# Fitting an antibody to the helical face of T33_dn2B

The site on T33_dn2B poses a mixed chemical problem: its helices expose nonpolar side chains between basic and acidic patches. A binder must cover the greasy surface while leaving nearby charges either paired or in water. Every structure and binding outcome here is computed rather than measured.

Target: MEEAELAYLLGELAYKLGEYRIAIRAYRIALKRDPNNAEAWYNLGNAYYKQGDYREAIRYYLRALKLDPENAEAWYNLGNALYKQGKYDLAIIAYQAALEEDPNNAEAKQNLGNAKQKQGLEHHHHHH

Starting antibody Fv: VH: QVQLVQSGAEVKKPGSSVKVSCKASGGTSKYDFVHWVRQAPGQGLEWMGIIWPRYGTAYYNQRFKGRVTITADESTSTAYMELSSLRSEDTAVYYCARGKSWFGLGSEDAVWGQGTLVTVSS VL: DIVMTQTPLSLSVTPGQPASISCRSSQSLSDDDVFTYLHWYLQKPGQSPQLLIYEVSKRASGVPDRFSGSGSGTDFTLKISRVEAEDVGVYYCMQDDPTLATFGQGTKLEIK

A model of the two together, with the target as the first chain:
Amino acid sequence: MEEAELAYLLGELAYKLGEYRIAIRAYRIALKRDPNNAEAWYNLGNAYYKQGDYREAIRYYLRALKLDPENAEAWYNLGNALYKQGKYDLAIIAYQAALEEDPNNAEAKQNLGNAKQKQGLEHHHHHH
Amino acid sequence: QVQLVQSGAEVKKPGSSVKVSCKASGGTSKYDFVHWVRQAPGQGLEWMGIIWPRYGTAYYNQRFKGRVTITADESTSTAYMELSSLRSEDTAVYYCARGKSWFGLGSEDAVWGQGTLVTVSS
Amino acid sequence: DIVMTQTPLSLSVTPGQPASISCRSSQSLSDDDVFTYLHWYLQKPGQSPQLLIYEVSKRASGVPDRFSGSGSGTDFTLKISRVEAEDVGVYYCMQDDPTLATFGQGTKLEIK
């Protein structure tokens, strides 16, 4: 527990410093000792997102949301990662969940609209 | 614990459609997602799609090419799967499964319905 | 889409003997030390699928310790140390990482 807590704090410090590879290592150490730390899963996802590793970010956002489904920011960032991967149908679900928990997130409203527009173009293309 | 009860077996002709219901009893959550999975006779499990009942937003396996429609009625805690333009190869047992969050099937919380046999024959 | 391939597809085992089922994914699921979204289901005759093992090696509640799971990357294994009569059924591996669930073809286990 002390080791997990220390590793988590080191991860947060590294993240604030923009040292995302170090943050990832620290969060992974914390999660090996305490895999039920939803915030650590969420922040691990954020560190991967900052690295442009969207598949990994999605994986860890979803783990965080399994533990804490009311995390509006995790839903929003999941939507962004899915959008970056062109998975617009799934991004819509994530943005809707973000708005369920935080109805006043103007960015989520805008990005939901963008994802719906992209979804419409894809469905037209898949007709054939 | 949540229990899922599905509608009864159906016999259908090719070209028609079928709508299977899946009613939840017991405590449900706004973050419960409902999956539909089918199993042809002697075959394995095939994932068809997922719905978030709170918003009615669904996502489908592309193999069904727009033939499947998944809906939900939150007021009755019932999810539906409709498969159109039925073919003989659509003969299968259709299962619903409910779990917490998007990936609830890989969780101890996941609950499966009893299955609904749909037979497609002329 | 991630394809899950099971071997063998059929297995006939004398009671009391071990059994082993392999599952291979078309893409690496995870080489993270913490967890991988790879699960095992058992469908007993006439029943709905039931979760047996989740996240590679975690036994679902009520599952006997003679069931164990292992593996990483693309290669995963379910082992039964001593097969019993009630273990008859079809075993499926399943992944839901990161977005869509896909099942293996199933492995039918029968008693000799």
């Amino acid at each position: 527990m002390e080791e997990a807590e220390l590793a988590y704090l080191l991860g947060e410090l590294a993240y604030k410093l923009g040292e995302y590879r170090i943050a990832i290592r620290a969060y992974r150490i914390a999660l090996k000792r305490d895999p039920n730390n939803a915030e650590a899963w969420y922040n691990l996802g954020n560190a991967y997102y900052k690295q442009g590793d969207y598949r990994e970010a999605i994986r860890y956002y979803l783990r965080a949301l399994k533990l804490d489904p009311e995390n509006a920011e995790a839903w929003y960032n999941l939507g962004n990662a899915l959008y970056k991967q062109g998975k617009y149908d799934l991004a819509i679900i994530a943005y809707q969940a973000a708005l369920e928990e935080d109805p006043n997130n103007a960015e989520a409203k805008q990005n939901l609209g963008n994802a719906k527009q992209k979804q419409g173009l894809e469905h037209h293309h898949h007709h054939h | 614990q949540v229990q899922l009860v599905q509608s009864g077996a159906e016999v259908k002709k090719p070209g028609s459609s079928v709508k299977v219901s899946c009613k939840a009893s017991g405590g449900t959550s706004k973050y419960d997602f409902v999956h539909w999975v089918r199993q042809a006779p002697g075959q394995g499990l095939e994932w068809m799609g997922i719905i978030w009942p709170r918003y009615g937003t669904a996502y489908y396996n592309q193999r069904f090419k727009g033939r499947v429609t998944i809906t939900a009625d939150e007021s009755t805690s019932t999810a539906y799967m409709e498969l159109s333009s039925l073919r003989s190869e659509d003969t299968a047992v259709y299962y619903c499964a409910r779990g917490k969050s998007w990936f609830g099937l890989g969780s101890e919380d996941a609950v499966w319905g009893q299955g609904t046999l749909v037979t497609v024959s002329s | 889409d991630i394809v899950m391939t099971q071997t063998p597809l059929s297995l006939s085992v004398t009671p009391g003997q071990p059994a082993s089922i392999s599952c291979r994914s078309s893409q690496s699921l995870s080489d993270d030390d913490v967890f991988t979204y790879l699960h095992w289901y058992l469908q007993k005759p006439g029943q709905s699928p039931q979760l047996l093992i989740y996240e590679v090696s975690k036994r679902a509640s009520g599952v006997p310790d003679r069931f164990s799971g292992s593996g990483s990357g693309t290669d995963f294994t379910l082992k039964i140390s001593r097969v019993e009569a009630e273990d008859v059924g079809v075993y499926y591996c399943m992944q839901d990482d990161p977005t869509l669930a896909t099942f293996g073809q199933g492995t039918k286990l029968e008693i000799k």

H: and L: mark the binder's heavy and light chains, and target residues carry no prefix. Numbering is sequential along each chain. Each round modifies the current lead, initially the starting design.

## Round 1: L:D31->Y

Variant L:D31->Y is predicted to be affinity-enhancing and becomes the current lead. The CDR-L1 aspartate has no stable partner, whereas tyrosine hydrogen-bonds to R55 and lies against R55 and R59. Its longer reach plausibly outweighs the loss of the neighbouring salt bridge from L:D32 to R28.

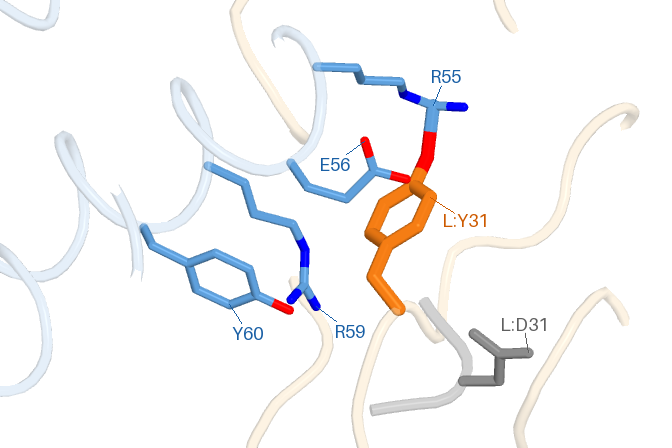
L:D31->Y, with the old side chain gray, the new one orange, and target residues R55, E56, R59 and Y60 blue. These views use one predicted model apiece and draw its polar contacts as dashes; a bond that most other predictions lack is treated as absent in the text.

## Round 2: H:F33->L + H:W102->S

Against the target, H:F33->L + H:W102->S is predicted to perform far worse than the current lead. H:W102 in CDR-H3 nestles among L62, W75, L78, L90 and I93, and H:F33 also meets I93. Neither replacement holds a contact. Uncovering this hydrophobic patch probably explains the drop, though each substitution's share is unknown.

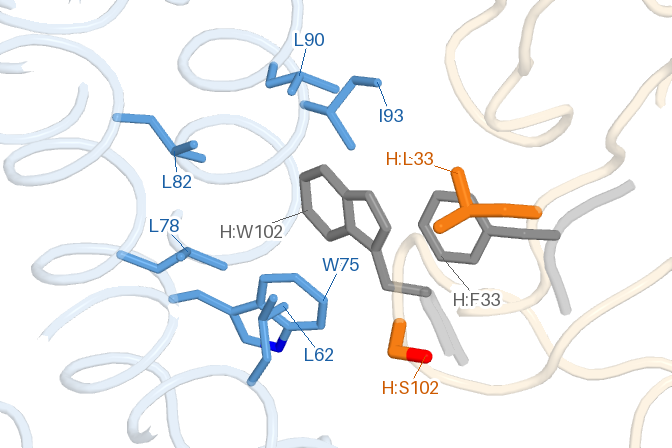
H:F33->L + H:W102->S beside target L62, W75, L78, L82, L90 and I93.

## Round 3: H:W52->L + L:P98->A

The H:W52->L + L:P98->A variant is expected to bind far worse. H:W52 in CDR-H2 covers Q96 and A97, while leucine meets I93 instead. In CDR-L3, alanine gives up proline's contact with I58. Either loss of packing could matter.

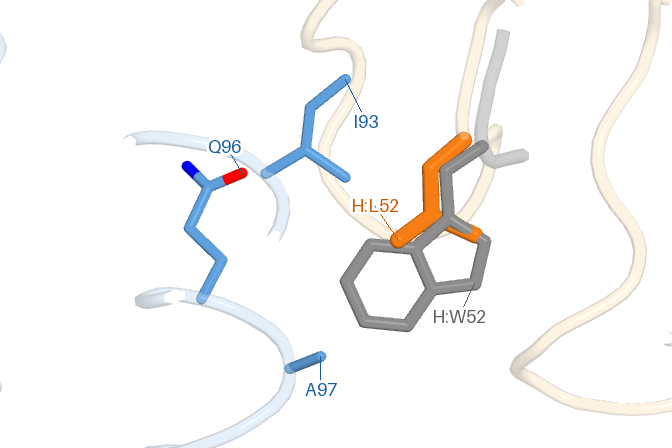
H:W52->L beside target I93, Q96 and A97.

## Round 4: H:Y31->L

What H:Y31->L produces is far weaker predicted binding. This CDR-H1 tyrosine rests against P69, W75 and E101 and hydrogen-bonds to E101. Leucine lacks both ring and hydroxyl, a likely cause, but it cannot be placed reliably, so its own contacts are unknown.

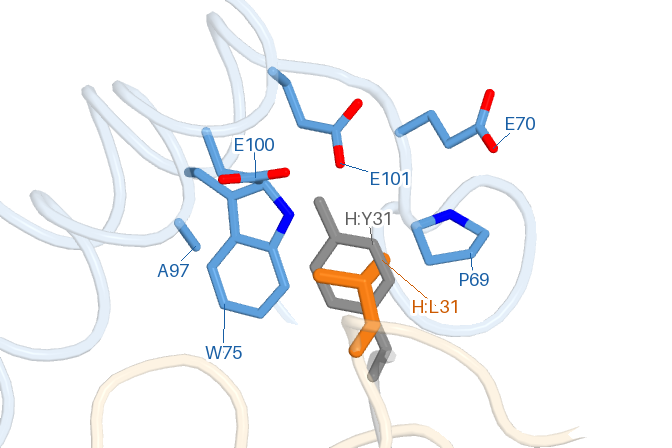
H:Y31->L with target residues including P69, W75 and E101.

## Round 5: H:S29->F + L:Y37->W

H:S29->F + L:Y37->W is predicted to benefit binding, and both substitutions join the current lead. H:F29 grazes P69, where serine had no lasting contact. L:Y37 only brushes R59 and R63, while the larger tryptophan settles against L62. Added nonpolar contact at either position may explain the gain.

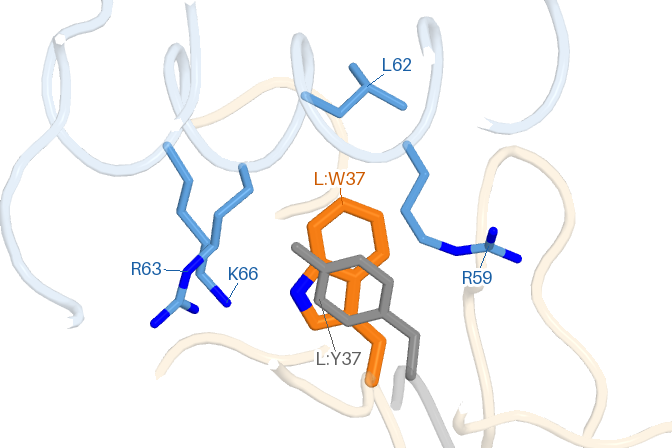
L:Y37->W beside target R59, L62, R63 and K66.

## Round 6: L:F35->Y + L:E55->Y

L:F35->Y + L:E55->Y makes modelled binding weaker. L:Y35 keeps W41 and R63 and reaches target P35, but loses R59 and Y60. In CDR-L2, the salt bridge from L:E55 to R63 gives way to a glancing contact with K66. Both the shifted ring and the missing charge are possible causes.

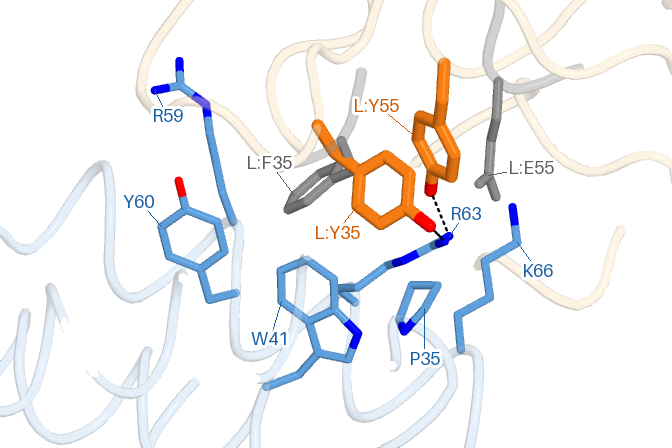
L:F35->Y + L:E55->Y beside target P35, W41, R59, Y60, R63 and K66.

## Round 7: H:K30->N + L:Y31->F

Variant H:K30->N + L:Y31->F is computed to be strongly affinity-lowering. H:K30 lies along E100 and forms a salt bridge with E101, and the short, neutral asparagine does neither. L:Y31 now rests on E56, as does phenylalanine. The contacts point toward the lost lysine, but the missing hydroxyl may also contribute.

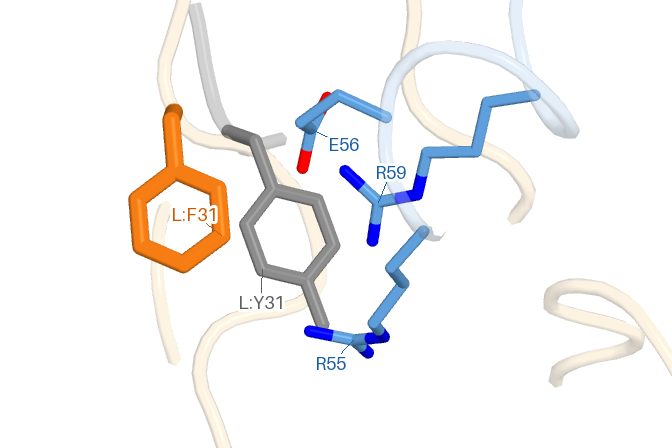
L:Y31->F beside target R55, E56 and R59.

## Round 8: H:W52->D + H:R54->K

The H:W52->D + H:R54->K variant is predicted to perform worse than the current lead. Lysine preserves arginine's packing and salt bridge with E100. Aspartate, however, only skims I93 and Q96, where tryptophan covered Q96 and A97, making it the likelier cause.

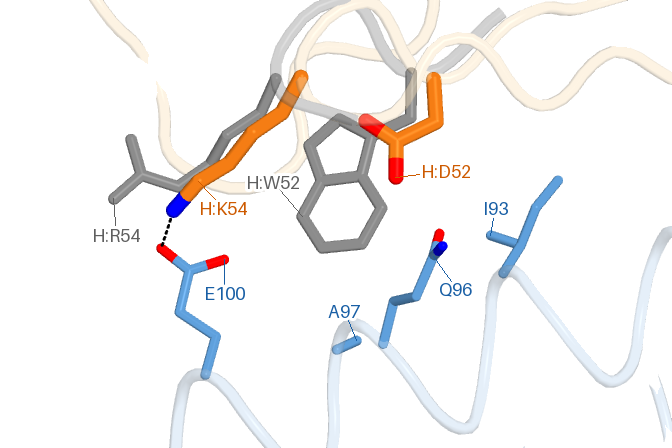
H:W52->D + H:R54->K beside target I93, Q96, A97 and E100.

## Round 9: L:D32->Y + L:F35->I

The L:D32->Y + L:F35->I variant is expected to bind about equally and is not kept. L:D32 forms a salt bridge with R28 and a hydrogen bond with Y60, while tyrosine merely brushes R28 and Y48. L:I35 retains phenylalanine's packing against W41, Y60 and R63, suggesting that an aliphatic side chain can serve here.

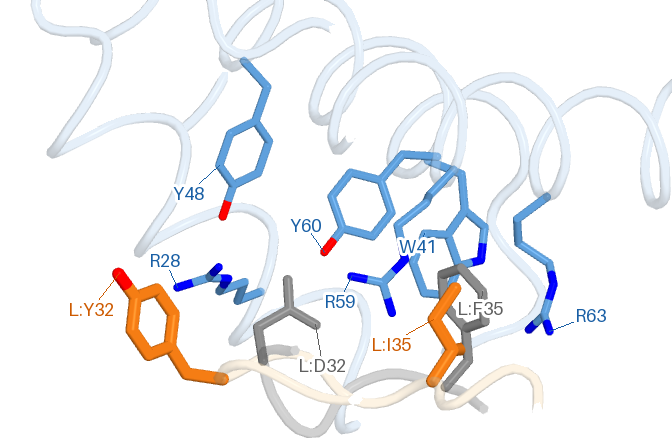
L:D32->Y + L:F35->I beside target R28, W41, Y48, R59, Y60 and R63.

## Round 10: H:K30->R + L:Y31->D

What H:K30->R + L:Y31->D produces is weaker computed binding. Arginine keeps lysine's salt bridge with E101 and adds one with E100. Restoring L:D31, however, replaces packing against E56 with a negative charge beside that glutamate. Repulsion is a reasonable explanation, consistent with round 1.

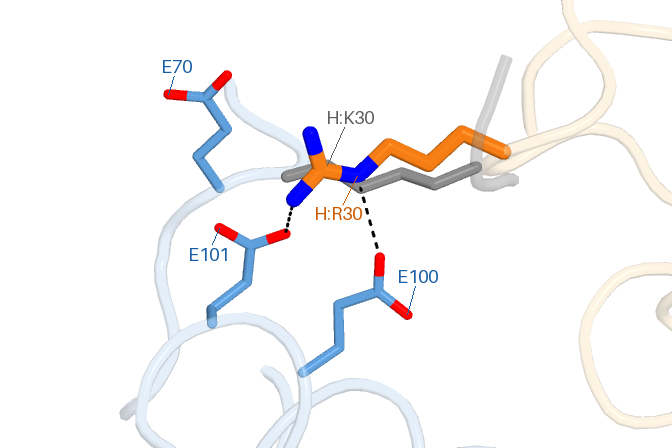
H:K30->R beside target E70, E100 and E101.

## Round 11: H:W52->T

H:W52->T is predicted to be highly detrimental to binding. Threonine touches I93 but abandons Q96 and A97. This substitution isolates the position, and it suggests that the broad indole supplies coverage that a small side chain cannot.

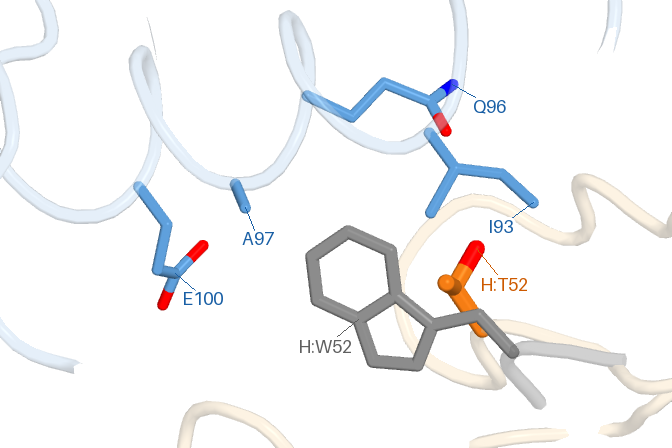
H:W52->T beside target I93, Q96, A97 and E100.

## Round 12: H:R54->E

H:R54->E makes predicted binding weaker. The CDR-H2 arginine lies against E100 and pairs with its charge, whereas glutamate puts one carboxylate near another. Trading attraction for repulsion probably accounts for the loss.

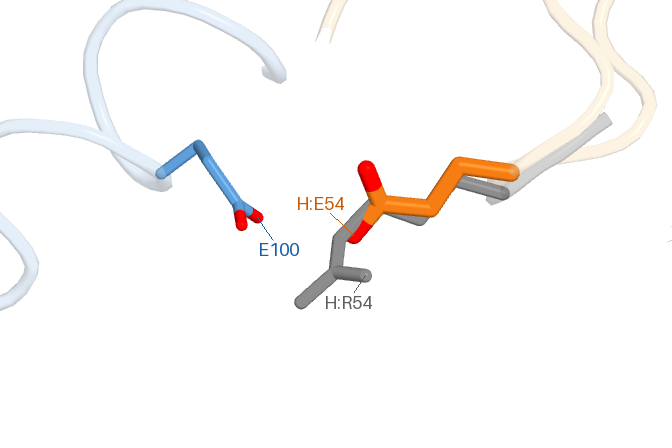
H:R54->E beside target E100.

## Round 13: L:D32->Y

Variant L:D32->Y is modelled as affinity-preserving, and the current lead stands. Aspartate's polar bonds to R28 and Y60 give way to ring packing against E56 and Y60, while L:Q27 gains a hydrogen bond to R55. The exchanges appear to balance.

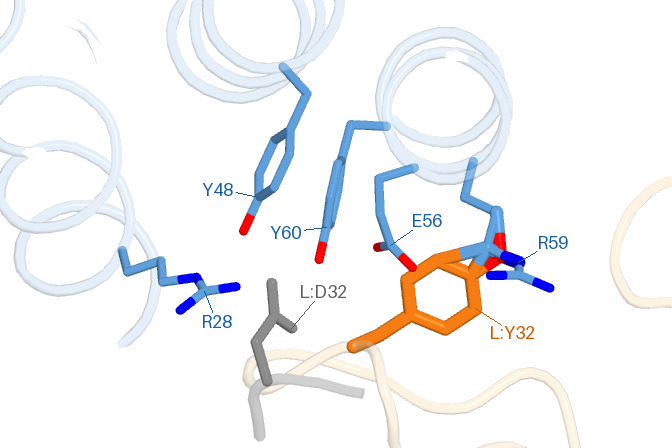
L:D32->Y beside target R28, Y48, E56, R59 and Y60.

## Round 14: H:F103->Q + L:V34->I

Against the target, H:F103->Q + L:V34->I is predicted to perform better than the current lead and replaces it. L:I34 keeps valine's contact with W41 and shifts from R28 to K32, while L:D97 gains packing against R59. H:Q103 scarcely reaches L62, on which phenylalanine rested. The larger isoleucine may fit better, but the contacts do not clearly explain the gain.

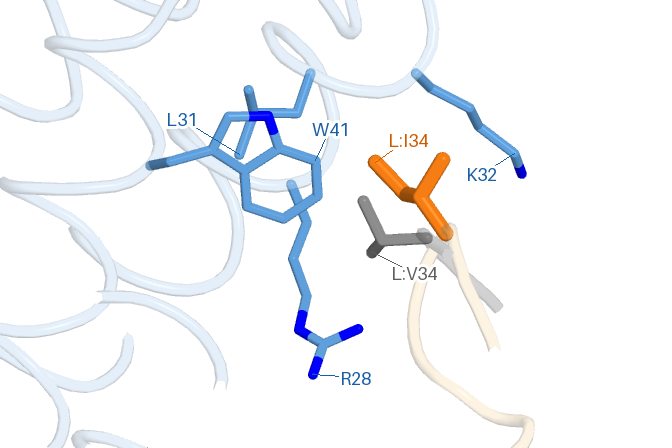
L:V34->I beside target R28, L31, K32 and W41.

## Round 15: H:W52->D + L:K58->N

The H:W52->D + L:K58->N variant is expected to bind worse. Asparagine removes a positive charge near R63, which in principle eases repulsion. Aspartate, though, forfeits tryptophan's hold on Q96 and A97, and H:F29 leaves P69. These losses seem to outweigh any relief.

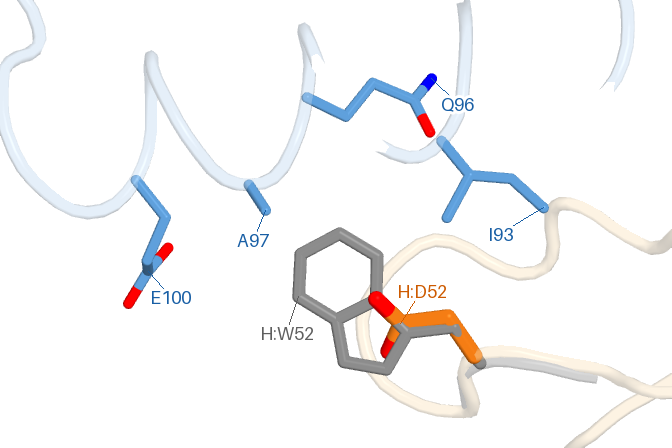
H:W52->D beside target I93, Q96, A97 and E100.

## Round 16: H:W52->F + H:Y55->F

What H:W52->F + H:Y55->F produces is weaker modelled binding. H:F52 keeps A97 but trades Q96 for I93. H:F55 still lies against Q96 and E100, yet lacks the hydroxyl that bonded to E100. Aromatic character alone appears insufficient at one or both positions.

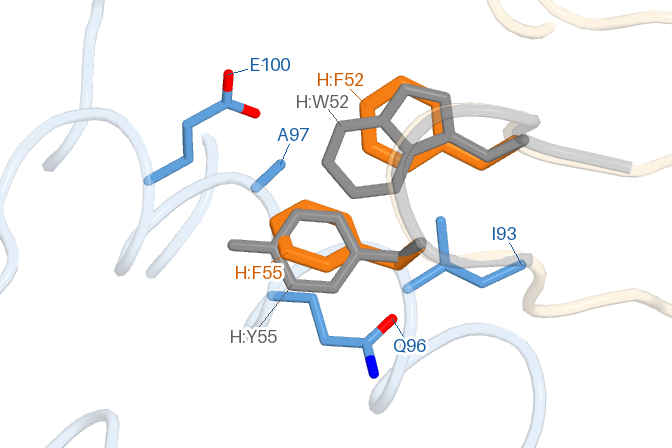
H:W52->F + H:Y55->F beside target I93, Q96, A97 and E100.

## What this target wants from a binder

The best design comes from round 14 and carries H:S29->F + H:F103->Q + L:D31->Y + L:V34->I + L:Y37->W. It is predicted to bind far better than the starting design, with a confidently modelled interface.

Final design: VH: QVQLVQSGAEVKKPGSSVKVSCKASGGTFKYDFVHWVRQAPGQGLEWMGIIWPRYGTAYYNQRFKGRVTITADESTSTAYMELSSLRSEDTAVYYCARGKSWQGLGSEDAVWGQGTLVTVSS VL: DIVMTQTPLSLSVTPGQPASISCRSSQSLSYDDIFTWLHWYLQKPGQSPQLLIYEVSKRASGVPDRFSGSGSGTDFTLKISRVEAEDVGVYYCMQDDPTLATFGQGTKLEIK

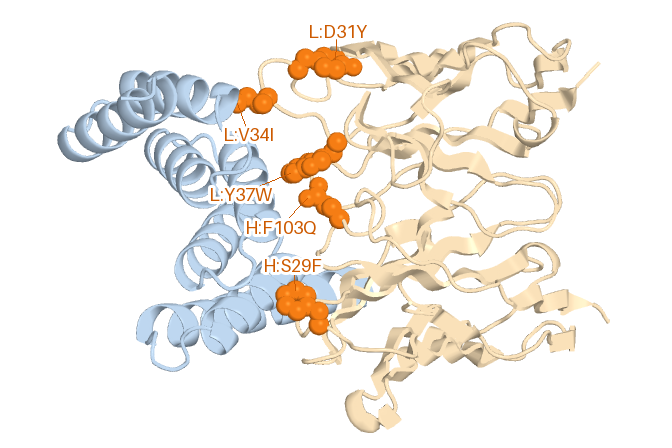
The final complex, with the target pale blue, the binder pale orange, and side chains that differ from the start as orange spheres.

The predictions favor large aromatics in the heavy chain: H:W52 over Q96 and A97, H:Y31 against P69, W75 and E101, and H:W102 on the patch around L62, L78, L90 and I93. Single substitutions support the first two, while H:W102 is tested only together with H:F33. Beside E100 and E101, they favor positive charge at H:R54 and probably H:K30, and perhaps the hydroxyl of H:Y55.

In the light chain, they favor tyrosine over aspartate at L:31. The best design also places hydrophobic L:I34 and L:F35 on W41 and L:W37 on L62, and pairs acidic L:E55 and L:D97 with R63 and R59, respectively. Tyrosine is tolerated at L:32, as is isoleucine at L:35 alongside it.

The changes to avoid, on these predictions, are shrinking the aromatic anchors and placing carboxylates beside E56 or E100.